# Fitting a minibinder to a RelE/ParE family toxin

A site that mixes hydrophobic side chains with acidic ones poses a chemical problem: a binder has to cover the greasy surface without stranding the charges beside it. Here that site belongs to a bacterial RelE/ParE family toxin of a type II toxin-antitoxin system, and the binder is a helical protein of 72 residues.

Target sequence: MRIFKTKDFDKDASGNGVPDNALVEAARRAEAGLLDAELGKFLIKQRIARTRSGRSRGFRAIAVFRKNDLAVFVHLFGKNEKSSLSPAEEGTFREAAKIIAALPQDKIAALVAAGEWIEVEQ

Starting binder: ESKASKVLKKFFLGLDFKEFLNFMRKLEKFKDNKEKVREEIRKFYKKYAKKIGLDESEEEAFVKAIEKLLNQ

The binder's first two helices face a target helix running through Thr92, Phe93, Ala96 and Ile99, with the target's Asp8, Asp12 and Glu89 nearby. All structures and binding effects here are predictions from computer models, not measurements. Each mutant is compared with its parent, the best design up to that point.

## Serine 2 to threonine

Serine 2 to threonine is worth a look, because it improves predicted binding. Neither side chain makes a steady contact with the target from this N-terminal loop, so the interface offers no explanation. Thr2 is carried forward.

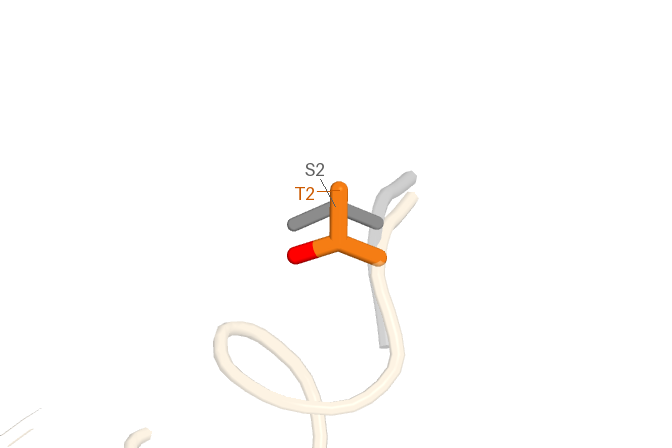
Serine 2 to threonine, with no target residue near enough to draw; close-ups show old side chains in gray, new ones in orange and target residues in blue. Each close-up shows one of several predicted models, with close polar atoms joined by dashes; only those that persist from model to model count as bonds in the text.

## Leucine 21 to phenylalanine

With leucine 21 changed to phenylalanine, the binder's predicted hold is much weaker. In helix 2, Leu21 rests against the target's His75 and Phe93. The ring keeps both and adds Leu85 and Glu89, but touching more need not mean fitting better, and it may be too bulky here. The parent stays.

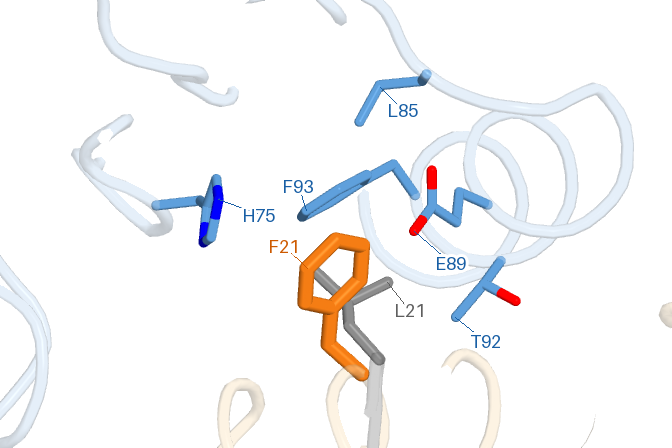
Leucine 21 to phenylalanine, beside the target's His75, Leu85, Glu89 and Phe93.

## Phenylalanine 20 to tyrosine and leucine 21 to alanine

For predicted binding, changing phenylalanine 20 to tyrosine and leucine 21 to alanine is very harmful. Tyr20 meets the target's Thr92 as Phe20 does, while Ala21 keeps Phe93 and trades His75 for Glu89. Alanine may leave a gap, or the new hydroxyl may be awkward to bury. The two cannot be separated, and both are dropped.

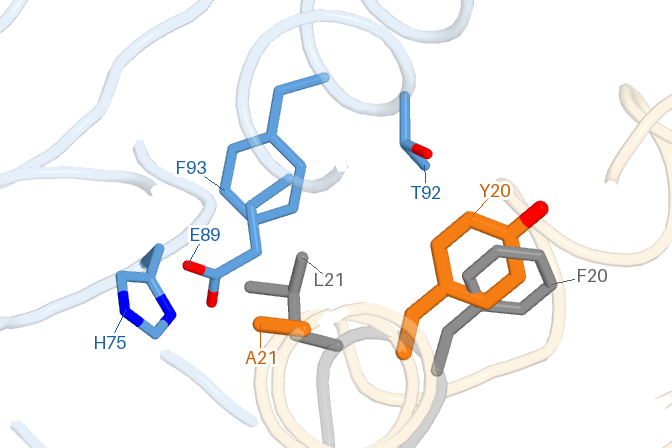
Phenylalanine 20 to tyrosine and leucine 21 to alanine, near the target's His75, Glu89, Thr92 and Phe93.

## Leucine 8 to phenylalanine

The modelled interaction suffers badly when leucine 8 becomes phenylalanine. From helix 1, Leu8 only grazes the target's Glu95, whereas the ring lies against it. An acidic side chain is probably a poor partner for extra hydrophobic bulk, though that hardly accounts for so large a loss. Leu8 stays.

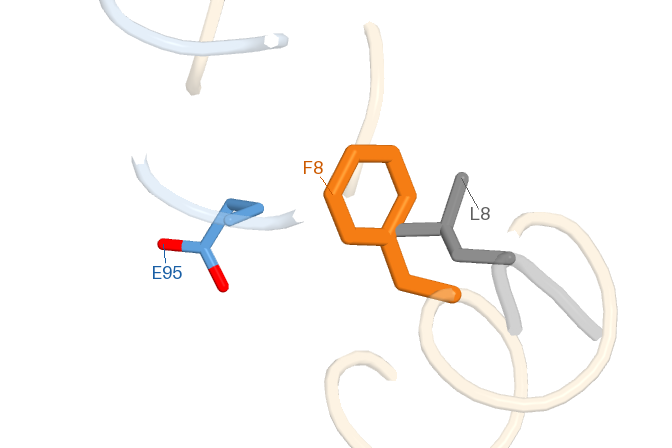
Leucine 8 to phenylalanine, next to the target's Glu95.

## Lysine 9 to phenylalanine and lysine 18 to arginine

Lysine 9 to phenylalanine with lysine 18 to arginine deserves a look, because it sharply impairs predicted binding. Phe9 keeps the target's Ile99 and adds Leu103. Arg18 keeps the Asp12 salt bridge, forms another with Glu81, touches His75 and hydrogen-bonds to the Leu76 backbone.

Meanwhile, the binder's Phe12 loses Ile99 and its Leu13 loses Leu103. The new ring may be displacing its neighbours, but neither change is tested alone. Both are discarded.

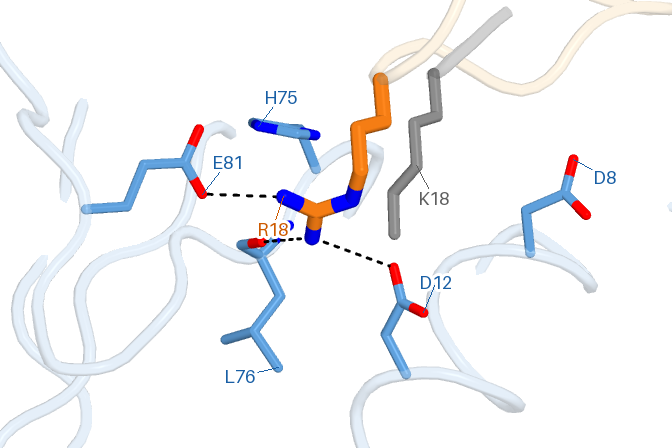
Lysine 18 to arginine, among the target's Asp12, His75, Leu76 and Glu81.

## Leucine 13 to methionine

In the leucine 13 to methionine mutant, the computed grip is far weaker. Leu13, in helix 1, sits on the target's Leu103, and methionine reaches both Leu103 and Leu111. The contacts do not explain the loss, although a flexible chain may cost more to hold in place than a branched one. Leucine is retained.

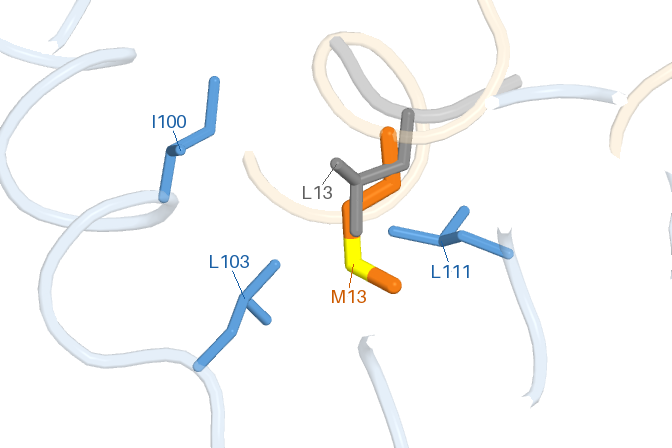
Leucine 13 to methionine, facing the target's Ile100, Leu103 and Leu111.

## Lysine 9 to glutamine and phenylalanine 12 to asparagine

Changing lysine 9 to glutamine and phenylalanine 12 to asparagine does great harm to predicted binding. Gln9 stays on the target's Ile99 and gains a hydrogen bond to Glu95. Phe12 spans Thr92, Glu95, Ala96 and Ile99, but the small, polar Asn12 reaches only Ala96. Losing that broad cover is the likelier cause, though the pair leaves it unproven. The parent stands.

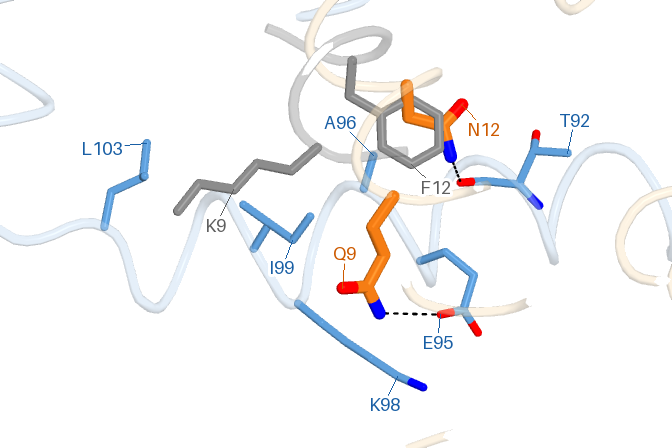
Lysine 9 to glutamine and phenylalanine 12 to asparagine, along the target's Thr92, Glu95, Ala96 and Ile99.

## Glycine 14 to tyrosine

The predicted interaction benefits when glycine 14 becomes tyrosine. Glycine makes no steady target contact from the end of helix 1. Tyrosine lies against the target's Leu111 and Glu116 and hydrogen-bonds to Lys107, while the binder's Leu13 now reaches Leu111 too. A ring with a polar tip seems well suited to this mixed, previously uncovered surface. This mutant becomes the parent.

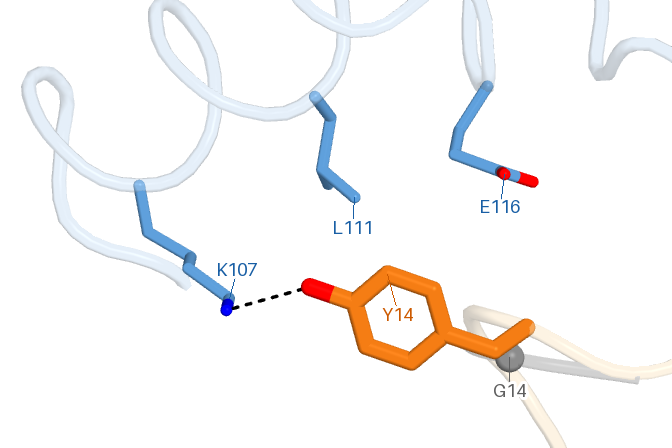
Glycine 14 to tyrosine, with the target's Lys107, Leu111 and Glu116.

## Glutamate 28 to histidine

Glutamate 28 to histidine merits a look, because it greatly weakens predicted binding. From helix 2, Glu28 hydrogen-bonds to the target's Ser86 and rests on Ala88, at the start of a target helix, where a carboxylate is often welcome. Histidine loses the bond and scarcely reaches Ala88. That apparently outweighs any relief from removing a negative charge near the target's Glu89. Glu28 stays.

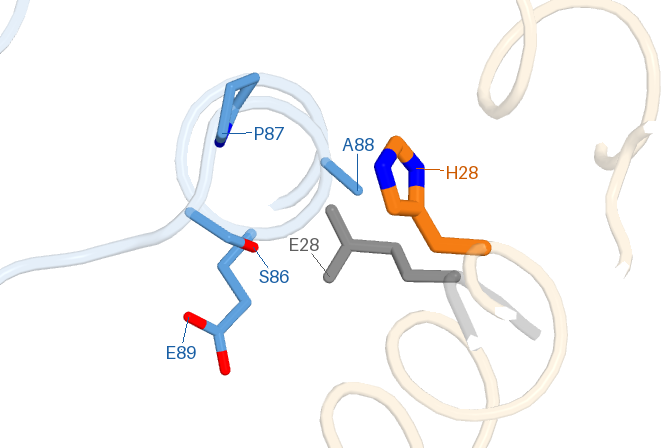
Glutamate 28 to histidine, near the target's Ser86, Ala88 and Glu89.

## Phenylalanine 17 to methionine and leucine 21 to valine

With phenylalanine 17 changed to methionine and leucine 21 to valine, the binder's predicted hold is stronger. Phe17 touches the target's Thr92, Phe93 and Ala96, and its backbone hydrogen-bonds to Asp8; Met17 keeps only Phe93. Val21 gives up His75 but retains Glu89 and Phe93.

Elsewhere, the binder's Lys18 gains a hydrogen bond to the target's Leu76 backbone, and its Met24 meets Thr92. Slimmer side chains may let helix 2 settle better, but the credit belongs to the pair. Both are carried forward.

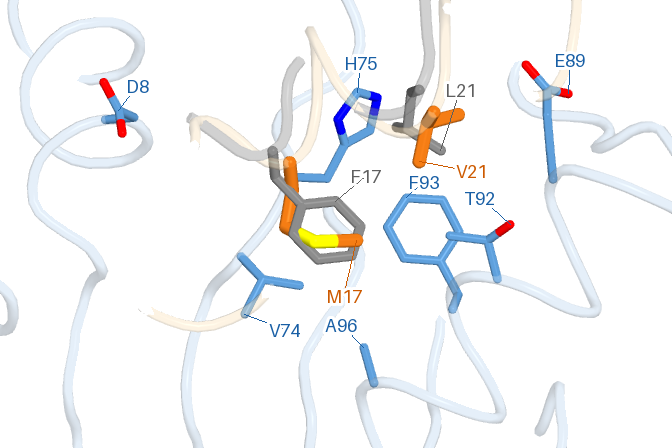
Phenylalanine 17 to methionine and leucine 21 to valine, around the target's His75, Glu89, Thr92, Phe93 and Ala96.

## Leucine 13 to glutamate

For computed binding, leucine 13 to glutamate is severely damaging. Glu13 keeps the target's Leu103 and forms a salt bridge with Lys107, but loses Leu111. The bridge probably cannot repay putting a charge on a hydrophobic patch. Since methionine also fares badly, leucine's shape seems to matter as well as its greasiness. Leu13 remains.

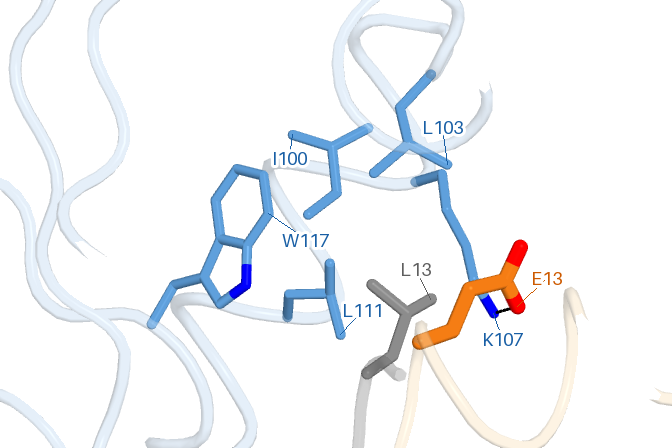
Leucine 13 to glutamate, among the target's Leu103, Lys107 and Leu111.

## Tyrosine 14 to phenylalanine and glutamate 28 to tyrosine

The modelled interaction suffers when tyrosine 14 becomes phenylalanine and glutamate 28 becomes tyrosine. Phe14 still covers the target's Leu111 and Glu116, though the binder's Leu13 slips off Leu111. Tyr28 leans on Pro87 and Ala88 but lacks glutamate's hydrogen bonds to Ser86 and the Ala88 backbone. That echoes the histidine mutant, although either change could contribute. Neither is kept.

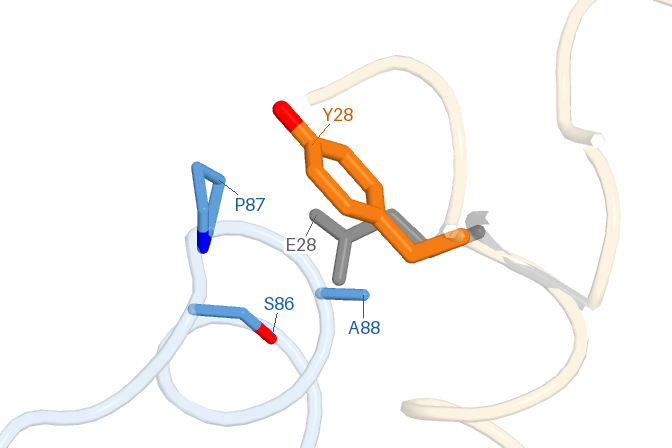
Glutamate 28 to tyrosine, beside the target's Ser86, Pro87 and Ala88.

## Aspartate 16 to lysine and leucine 69 to asparagine

Aspartate 16 to lysine with leucine 69 to asparagine is worth examining, because it cuts predicted binding steeply. In the loop after helix 1, Lys16 removes a like-charge pairing with the target's Asp8 but forms no salt bridge. In helix 4, Asn69 replaces leucine's packing against the target's Glu95 with hydrogen bonds to Thr92 and Glu95.

Neither looks harmful locally, but the binder's Leu13, Tyr14 and Lys18 lose Leu111, Glu116 and His75, respectively, which suggests a wider shift. The parent is unchanged.

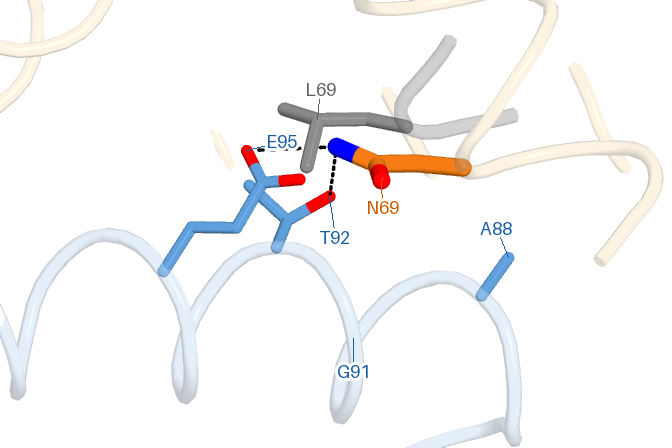
Leucine 69 to asparagine, near the target's Thr92 and Glu95.

## Lysine 9 to methionine and phenylalanine 20 to tyrosine

In the mutant with lysine 9 changed to methionine and phenylalanine 20 to tyrosine, the expected hold is much weaker. Met9 touches the target's Ile99 as lysine does, and Tyr20 adds a hydrogen bond to its packing on Thr92. However, the binder's Leu13 loses both Leu103 and Leu111, which may be the real cost. Which change is responsible is unclear, and both are dropped.

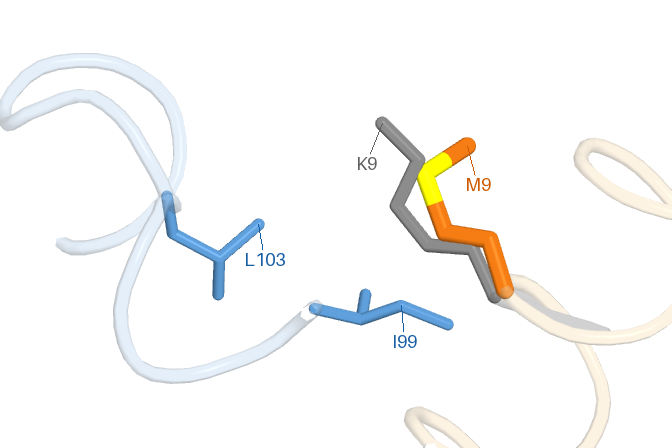
Lysine 9 to methionine, beside the target's Ile99 and Leu103.

## Lysine 18 to proline

For predicted binding, lysine 18 to proline is harmful. Lys18 forms a salt bridge with the target's Asp12, lies against His75 and hydrogen-bonds to the Leu76 backbone. Proline only brushes His75, and presumably lacks both the reach and the charge this spot calls for. Lys18 stays.

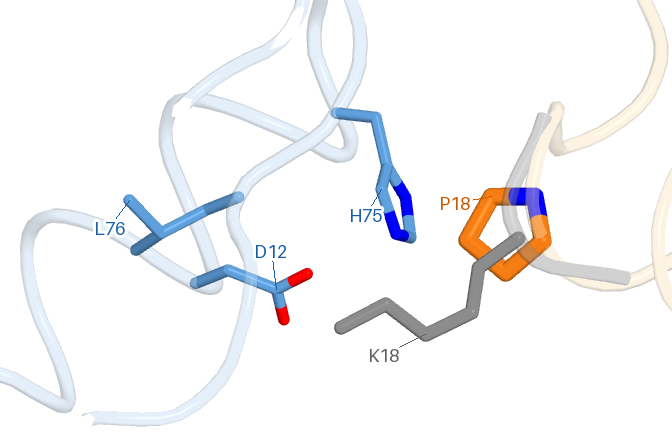
Lysine 18 to proline, with the target's Asp12, His75 and Leu76.

## Phenylalanine 12 to glutamine

The predicted interaction suffers heavily when phenylalanine 12 becomes glutamine. The mutant cannot be placed reliably on the target, so its contacts are unknown. Together with the asparagine mutant, this suggests that a polar amide cannot replace the ring lying across the target's Thr92, Glu95, Ala96 and Ile99. Phe12 is retained.

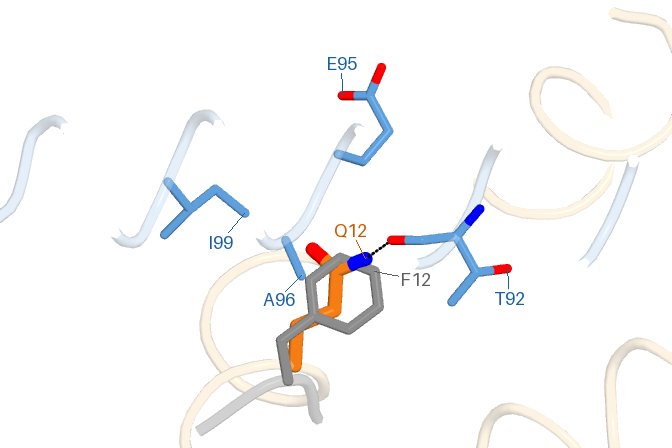
Phenylalanine 12 to glutamine, with the target's Thr92, Glu95, Ala96 and Ile99.

## The best design and what the target wants

The best design combines serine 2 to threonine, glycine 14 to tyrosine, phenylalanine 17 to methionine and leucine 21 to valine. It is predicted to bind far better than the starting design, and its interface is modelled with confidence.

Final binder: ETKASKVLKKFFLYLDMKEFVNFMRKLEKFKDNKEKVREEIRKFYKKYAKKIGLDESEEEAFVKAIEKLLNQ

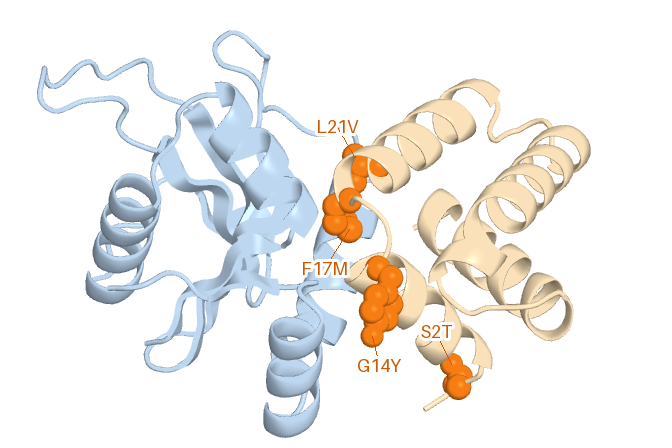
The final complex, with the target in pale blue, the binder in pale orange and side chains that differ from the start as orange spheres.

On helix 1, the predictions favor an aromatic ring at binder position 12 across the target's central helix, leucine at 13 on Leu103 and Leu111, and tyrosine at 14 over Leu111 and Glu116. On helix 2, they favor moderately sized hydrophobic side chains against the target's Phe93, with Met17 and Val21 supported as a pair. Around these, they favor Lys18 reaching the target's Asp12 and Leu76 backbone, and Glu28 accepting hydrogen bonds from Ser86 and the Ala88 backbone.

They disfavor polar replacements at 12, charge or a flexible chain at 13, phenylalanine at 8 or 21, and loss of the polar anchors at 18 and 28. Lys9, Asp16, Phe20 and Leu69 seem best left alone, though each is changed only in combination. Throughout, an added contact often accompanies weaker predicted binding, so a new side chain is best judged by its fit and by what its neighbours give up.